Biochemist: The target is an MPN domain-containing protein from a Verrucomicrobiota bacterium, possibly a single domain of it: MREALGAEAVYALVVVHNHPSGDPAPSPADLEFTRKLRDGAKVVGVLLQDHVIIGVAREGRSGYYSFKEAGYL

The starting antibody Fv, numbered sequentially along each chain, is: VH: QVQLQQSGPELVRPGVSVKISCKGSGYTFTDYQMHWVKQSHAESLEWIGVIYPSDGYTNYNQKFKDKATMTVDISSSTAYLELARLTSEDSAIYYCARPMGDYSPFRYWGQGTLVTVSS VL: DIVMTQTPKFLLVSAGDKVTITCKASQSVAWLLTWYQQKPGQSPKLLIYYASKRYAGVPDRFTGSGYGTDFTFTISTVQAEDLAVYFCQQNFRLPATFGGGTKVEIK

Predicted complex (target, then binder):
Amino acid sequence: MREALGAEAVYALVVVHNHPSGDPAPSPADLEFTRKLRDGAKVVGVLLQDHVIIGVAREGRSGYYSFKEAGYL
Amino acid sequence: QVQLQQSGPELVRPGVSVKISCKGSGYTFTDYQMHWVKQSHAESLEWIGVIYPSDGYTNYNQKFKDKATMTVDISSSTAYLELARLTSEDSAIYYCARPMGDYSPFRYWGQGTLVTVSS
Amino acid sequence: DIVMTQTPKFLLVSAGDKVTITCKASQSVAWLLTWYQQKPGQSPKLLIYYASKRYAGVPDRFTGSGYGTDFTFTISTVQAEDLAVYFCQQNFRLPATFGGGTKVEIK
């Protein structure tokens, strides 16, 4: 699976977590975590492809927030 | 002390390009995003885009995709905004801005660079 | 794009008056709403972030509230030094759009 390293394979990471409240909007901590994770992953040769926060869908609100869909990744 | 120092005002003719600089000091340049904002008049702020100095990732407001090019020079801790094929509609004050520590809010702003496109 | 509709565009008030400014987002931006103050000839200054959090050193006469689409910014007792244009901005998703601004003048 990691045999592609010598063939210039790129490892990518998607991080998913949920908010107990059901609201998928990023917290201040989620914003800081995402930046640090992106920078840390790059140091070890891994692309942070997305960070997705899972909540509960309801009228007028998506059930998730994607940093990539929001344009930040 | 975090500071964003922008290049001086530009008076240019239509059709040329201009390149604005924004030098960041007092912090690690590659740790923070750099944003650019256009102010056409006192009640008009428009987000142009963001560049990540660490790897060159960019996201442009679609309105500015064919007008603006953002680059960085890590060795000099300087971000650049190039505006192409200038018209009178490009006359504005252009700001660089850095977020507090994450993807919002813009805590630190440059002093602004006035671009005037004369006929 | 998320459109931020800011009202009113202009206020002429007396010192000591209460100022109320609203921003309405075309879709939910949760609490990712920021208020800036821009005095004449200056760059924007951060006042309120995350809808209601005052940045360090900002006087407590400035408050913000709201969640989702409807946001309110208030100056409880306006002072002469508060003459400025005020802007809201959402940072929920790019492009990070601004409201149209509110010019506050003190008679």

Structural biologist: All the structures and binding outcomes here are computational predictions, and none has been measured.

Biochemist: VL L94R: good idea or bad idea for binding?

Structural biologist: Bad idea; predicted binding drops. In CDR-L3, arginine keeps leucine's backbone hydrogen bond to target A70 and its packing against G71 and Y72, and adds a hydrogen bond to the G71 backbone. The cost may lie across the interface, where VH D55 loses its salt bridge to target R38, and VH D31 and Y52 lose hydrogen bonds. The starting design stays.

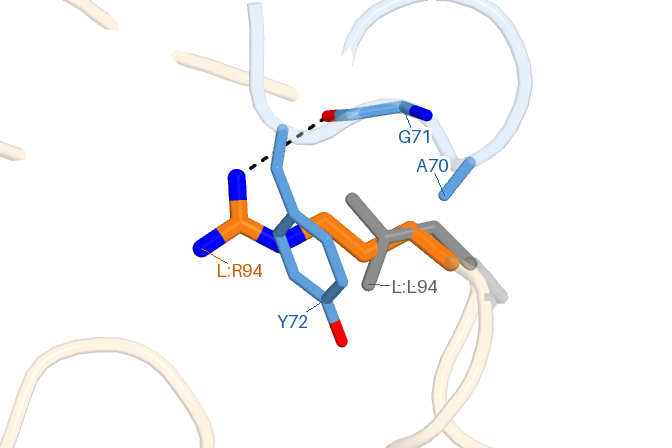
VL L94R beside target A70, G71 and Y72, with the old side chain gray, the new one orange and target residues blue. Here and below, any dashes link polar atoms that lie close in one sampled model; the description keeps to bonds found in a majority of the models.

Biochemist: Is VH S54Y + VH D102N + VL L94R a worse binder than the running best?

Structural biologist: No, it is predicted to bind better, and becomes the running best. In CDR-H2, serine only grazed the target, whereas VH Y54 lies against target D39 and K42 and hydrogen-bonds to the D39 backbone. VH Y52 also engages D39. In CDR-H3, D102N gives up packing on target L31 and E32 but removes a negative charge near that glutamate. VL R94 again bonds to target G71. Since L94R alone fares worse, the VH changes probably supply the gain, though their shares are unclear.

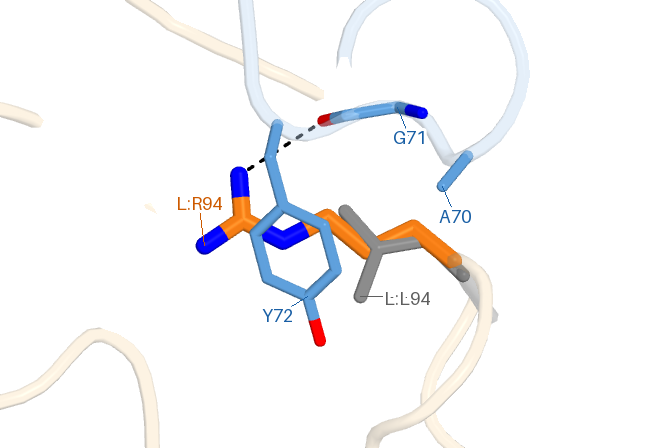
VL L94R with target A70, G71 and Y72.

Biochemist: Summarise the binding consequence of VL N91M.

Structural biologist: Enhanced binding is predicted, so it is carried forward. This CDR-L3 position hydrogen-bonds to target Y72 through its backbone with either side chain. The new contact comes from VH Y103, which bonds to the Y72 backbone. Perhaps a nonpolar side chain at VL 91 helps the loops settle around that tyrosine.

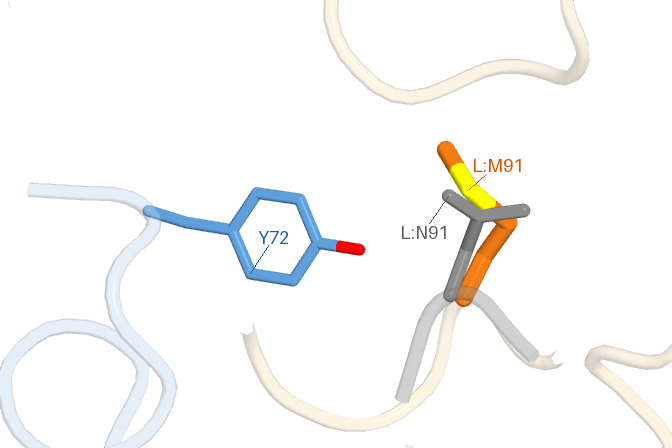
VL N91M with target Y72.

Biochemist: Does VL M91I lose affinity for the target?

Structural biologist: No, predicted affinity is about the same. Isoleucine preserves the backbone bond to target Y72, suggesting that the position accepts nonpolar side chains of different shapes. The running best keeps methionine.

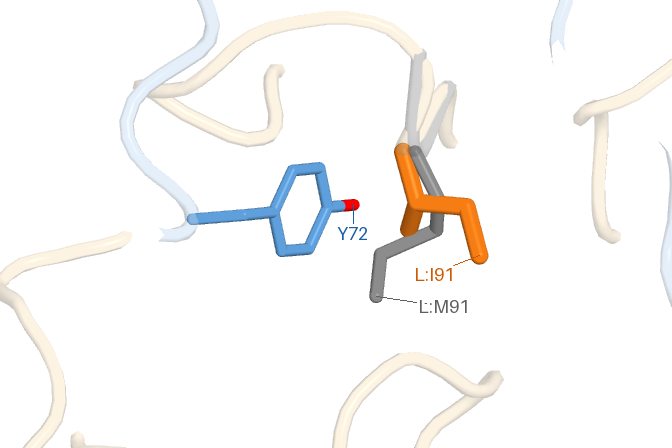
VL M91I with target Y72.

Biochemist: Does binding get worse or better with VH Y52W?

Structural biologist: Far worse, by the prediction, so tyrosine stays. Tryptophan still rests against target R38 and D39, but the hydrogen bond to D39 disappears, as does the one from VH Y54 to the D39 backbone. This spot on the target helix seems to want tyrosine's hydroxyl and smaller ring.

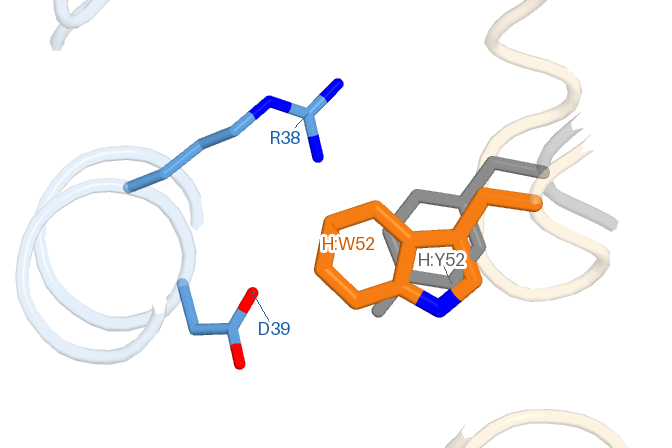
VH Y52W with target R38 and D39.

Biochemist: Quick sanity check on VH Y103V: gain, loss, or wash?

Structural biologist: A large predicted loss, and it is dropped. The CDR-H3 tyrosine packs against target L31, T34, R35 and Y72 and bonds to the Y72 backbone. Valine reaches only L31. VH Y52 and Y54 also lose contacts, so the big ring probably anchors the surrounding interface by spanning the target's helix and its Y72 loop.

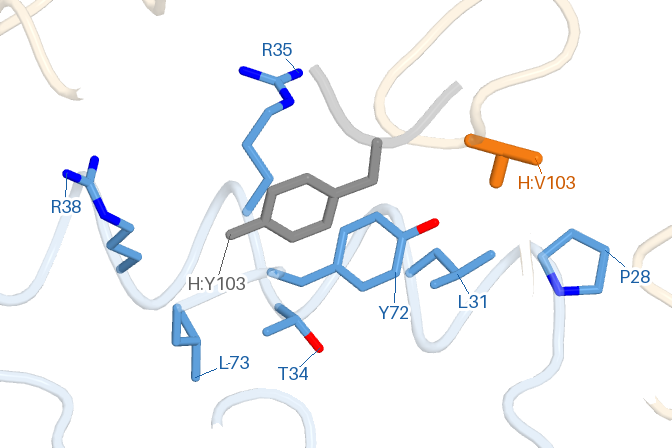
VH Y103V with target P28, L31, T34, R35, R38, Y72 and L73.

Biochemist: Is VH Y57L + VL R94Y a good or a bad idea?

Structural biologist: Bad; modelled affinity falls, and the running best stands. In CDR-H2, Y57 bonds to the backbone of target G71 and packs against L73, while leucine merely brushes R38. VL Y94 keeps arginine's packing and its backbone bond to target A70, but not its bond to G71. Both changes remove a hydrogen bond to that glycine, and either could be responsible.

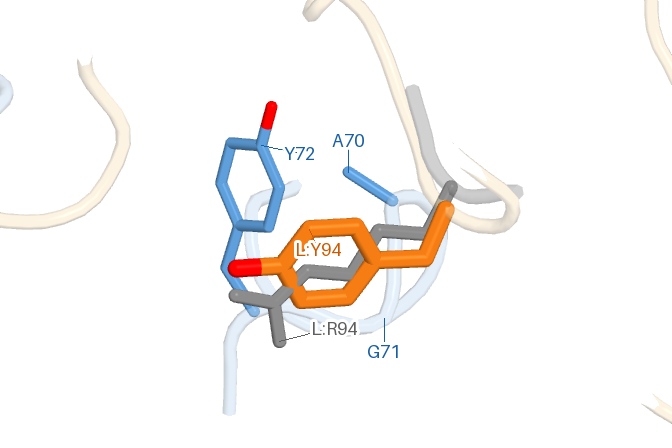
VL R94Y with target A70, G71 and Y72.

Biochemist: Does VH Y52N + VL A30R + VL F92Y make a worse binder than the running best?

Structural biologist: Yes, far worse in the prediction, and it is set aside. No reliable binding arrangement emerges, so I cannot describe new contacts. Beforehand, VH Y52 held target R38 and D39, VL A30 in CDR-L1 skimmed A25, and VL F92 in CDR-L3 lay against A25 and Y65. Given the tryptophan result, losing Y52 is a plausible cause, but this candidate does not isolate it.

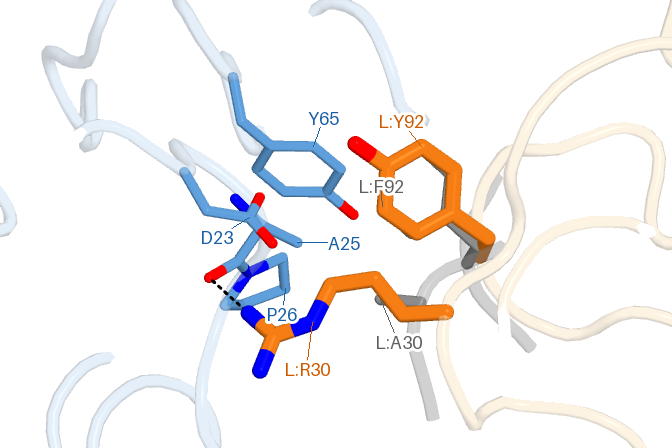
VL F92Y and VL A30R with target D23, A25, P26 and Y65.

Biochemist: What is the binding consequence of VH D55E?

Structural biologist: Sharply reduced binding is predicted, so aspartate remains. In the running best, this CDR-H2 residue forms salt bridges with both target R38 and K42. Glutamate keeps only the K42 bridge and brings its charge close to target D39, while VH Y52 and Y54 lose their hydrogen bonds to D39. An extra methylene apparently carries the carboxylate away from a favorable spot and toward a repulsive one.

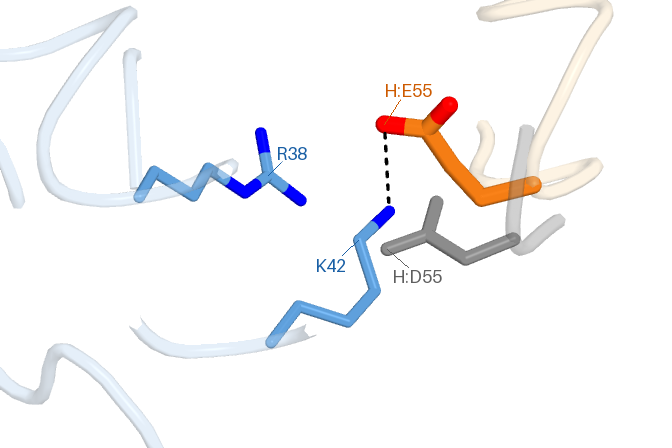
VH D55E with target R38 and K42.

Biochemist: Is affinity lost with VH Y57W + VL L32F + VL Y50V?

Structural biologist: Yes, predicted affinity is lost, and none of these is kept. VH W57 packs against target Y72 and L73 but lacks tyrosine's bond to the G71 backbone. In CDR-L1, F32 adds target L31 to the existing P26 contact, while in CDR-L2, V50 loses tyrosine's hold on P28. The added packing seems not to repay the losses, though the changes cannot be judged separately.

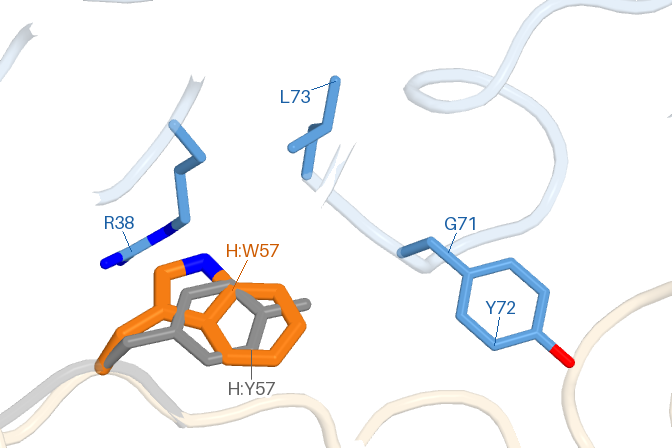
VH Y57W with target R38, G71, Y72 and L73.

Biochemist: Is binding worse or better with VH F106S + VL W31Y?

Structural biologist: Better, the prediction says, and this becomes the running best. VL W31, in CDR-L1, has only glancing contact with target A25 through P28 by this stage. Tyrosine packs along P26, S27 and P28 and hydrogen-bonds to the P26 backbone, and aromatic rings generally sit well against prolines. VH Y103 also regains packing on target F67. VH 106, in CDR-H3, has no steady target contact either way, so Y31 is the more visible explanation, but an indirect contribution from serine remains possible.

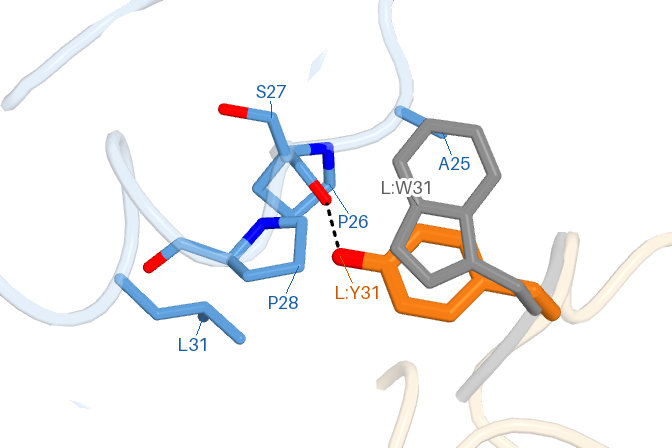
VL W31Y with target A25, P26, S27, P28 and L31.

Biochemist: Gain, loss, or wash for VH Y103E + VL Y31N + VL M91Y?

Structural biologist: A predicted loss, so the running best is unchanged. VH E103 still touches target L31, R35 and Y72, but loses T34, F67 and the bond to the Y72 backbone. VL N31 hardly reaches the proline stretch. VL Y91 keeps its backbone bond and adds packing on target L31. Removing the well-placed rings at VH 103 and VL 31 probably outweighs that addition.

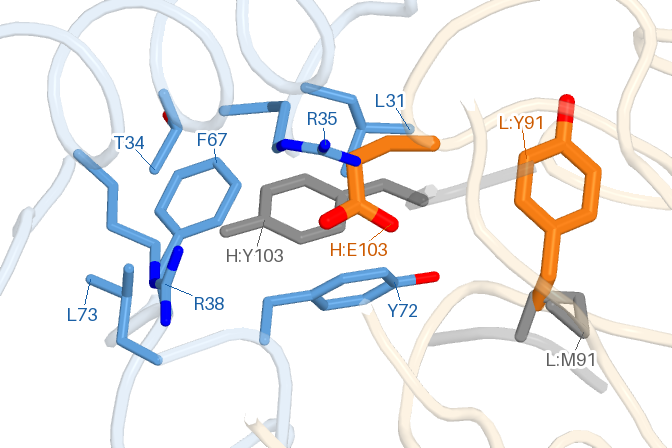
VH Y103E and VL M91Y with target L31, T34, R35, R38, F67, Y72 and L73.

Biochemist: Good idea or bad: VL L32F + VL F92I + VL R94L?

Structural biologist: Bad; computed binding weakens, and the candidate is discarded. VL F32 again reaches target L31. VL I92 keeps its contacts with target Y65 but loses A25, and VL L94 gives up the bond to G71. Elsewhere VH Y57 gains contacts, but VH D55 loses its bridge to target K42 and VH Y103 its bond to Y72. With so much shifting, this does not establish that arginine beats leucine at VL 94.

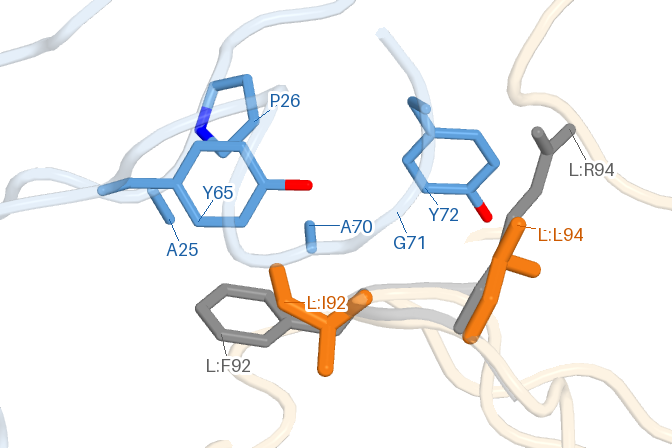
VL F92I and VL R94L with target A25, P26, Y65, A70, G71 and Y72.

Biochemist: Does VH Y54S + VH N102P bind worse than the running best?

Structural biologist: Yes, it is predicted to bind far worse, and neither change stays. VH Y54 now packs on target K42, whereas serine makes no lasting contact. VH P102 touches target R35 just as asparagine does. VH Y52 also loses its grip on target R38 and D39. The Y54 ring may brace CDR-H2 against the helix, although proline could also distort CDR-H3.

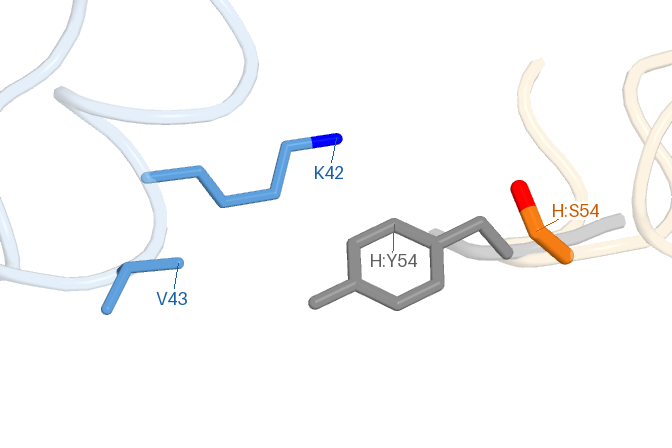
VH Y54S with target K42 and V43.

Biochemist: Summarise what VH Y57L + VL Y31A does to binding.

Structural biologist: Predicted binding is greatly reduced, so both tyrosines stay. VH L57 again loses target G71 and L73, and VL A31 no longer holds P26 through P28. Each change removes both ring packing and a hydrogen bond to the target backbone, and both probably contribute.

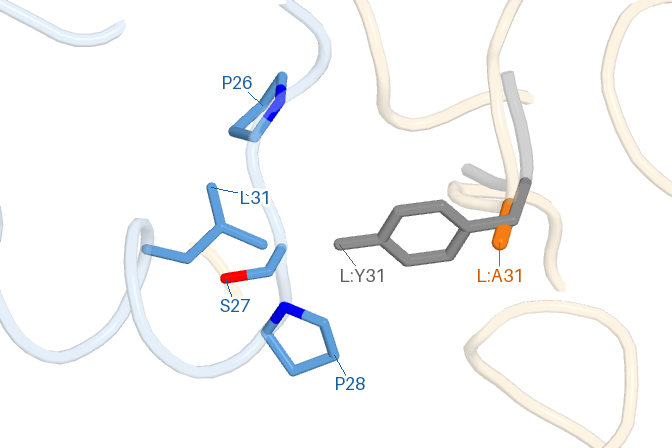
VL Y31A with target P26, S27, P28 and L31.

Biochemist: Which design is best overall?

Structural biologist: The one carrying VH S54Y + D102N + F106S and VL W31Y + N91M + L94R. It is predicted to bind far better than the start, with a confidently modelled interface: VH: QVQLQQSGPELVRPGVSVKISCKGSGYTFTDYQMHWVKQSHAESLEWIGVIYPYDGYTNYNQKFKDKATMTVDISSSTAYLELARLTSEDSAIYYCARPMGNYSPSRYWGQGTLVTVSS VL: DIVMTQTPKFLLVSAGDKVTITCKASQSVAYLLTWYQQKPGQSPKLLIYYASKRYAGVPDRFTGSGYGTDFTFTISTVQAEDLAVYFCQQMFRRPATFGGGTKVEIK

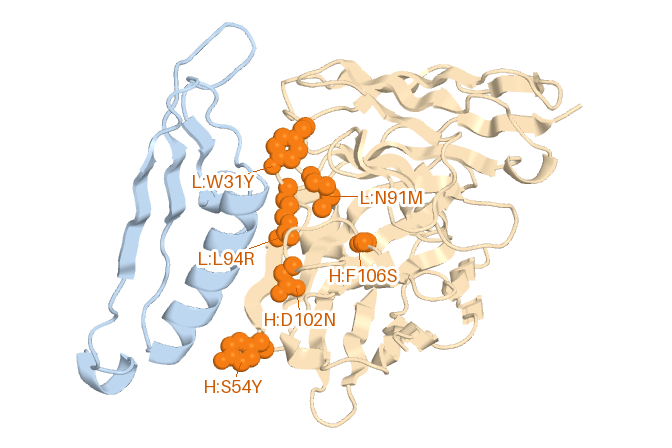
The whole final complex, with the target pale blue, the binder pale orange and side chains that differ from the start as orange spheres.

Biochemist: So what does this target want from a binder?

Structural biologist: The predictions favor tyrosines that pack while donating hydrogen bonds, plus a precisely placed acid. Changes made singly give the clearest evidence: VH Y103 spanning target L31, T34, R35 and Y72; VH Y52 bonding to D39; and the short VH D55 bridging R38 and K42. Combined changes also point to VH Y54 against target K42, VH Y57 at G71 and L73, and VL Y31 along P26 through P28.

CDR-L3 holds target Y65, A70 and Y72 largely through backbone hydrogen bonds. There the predictions favor methionine or isoleucine over asparagine at VL 91, while the value of VL R94 itself is unresolved.

They argue against shrinking the interface tyrosines, enlarging VH 52 to tryptophan, or lengthening VH D55 toward target D39. A new local contact is also no guarantee of better predicted binding when others are lost elsewhere.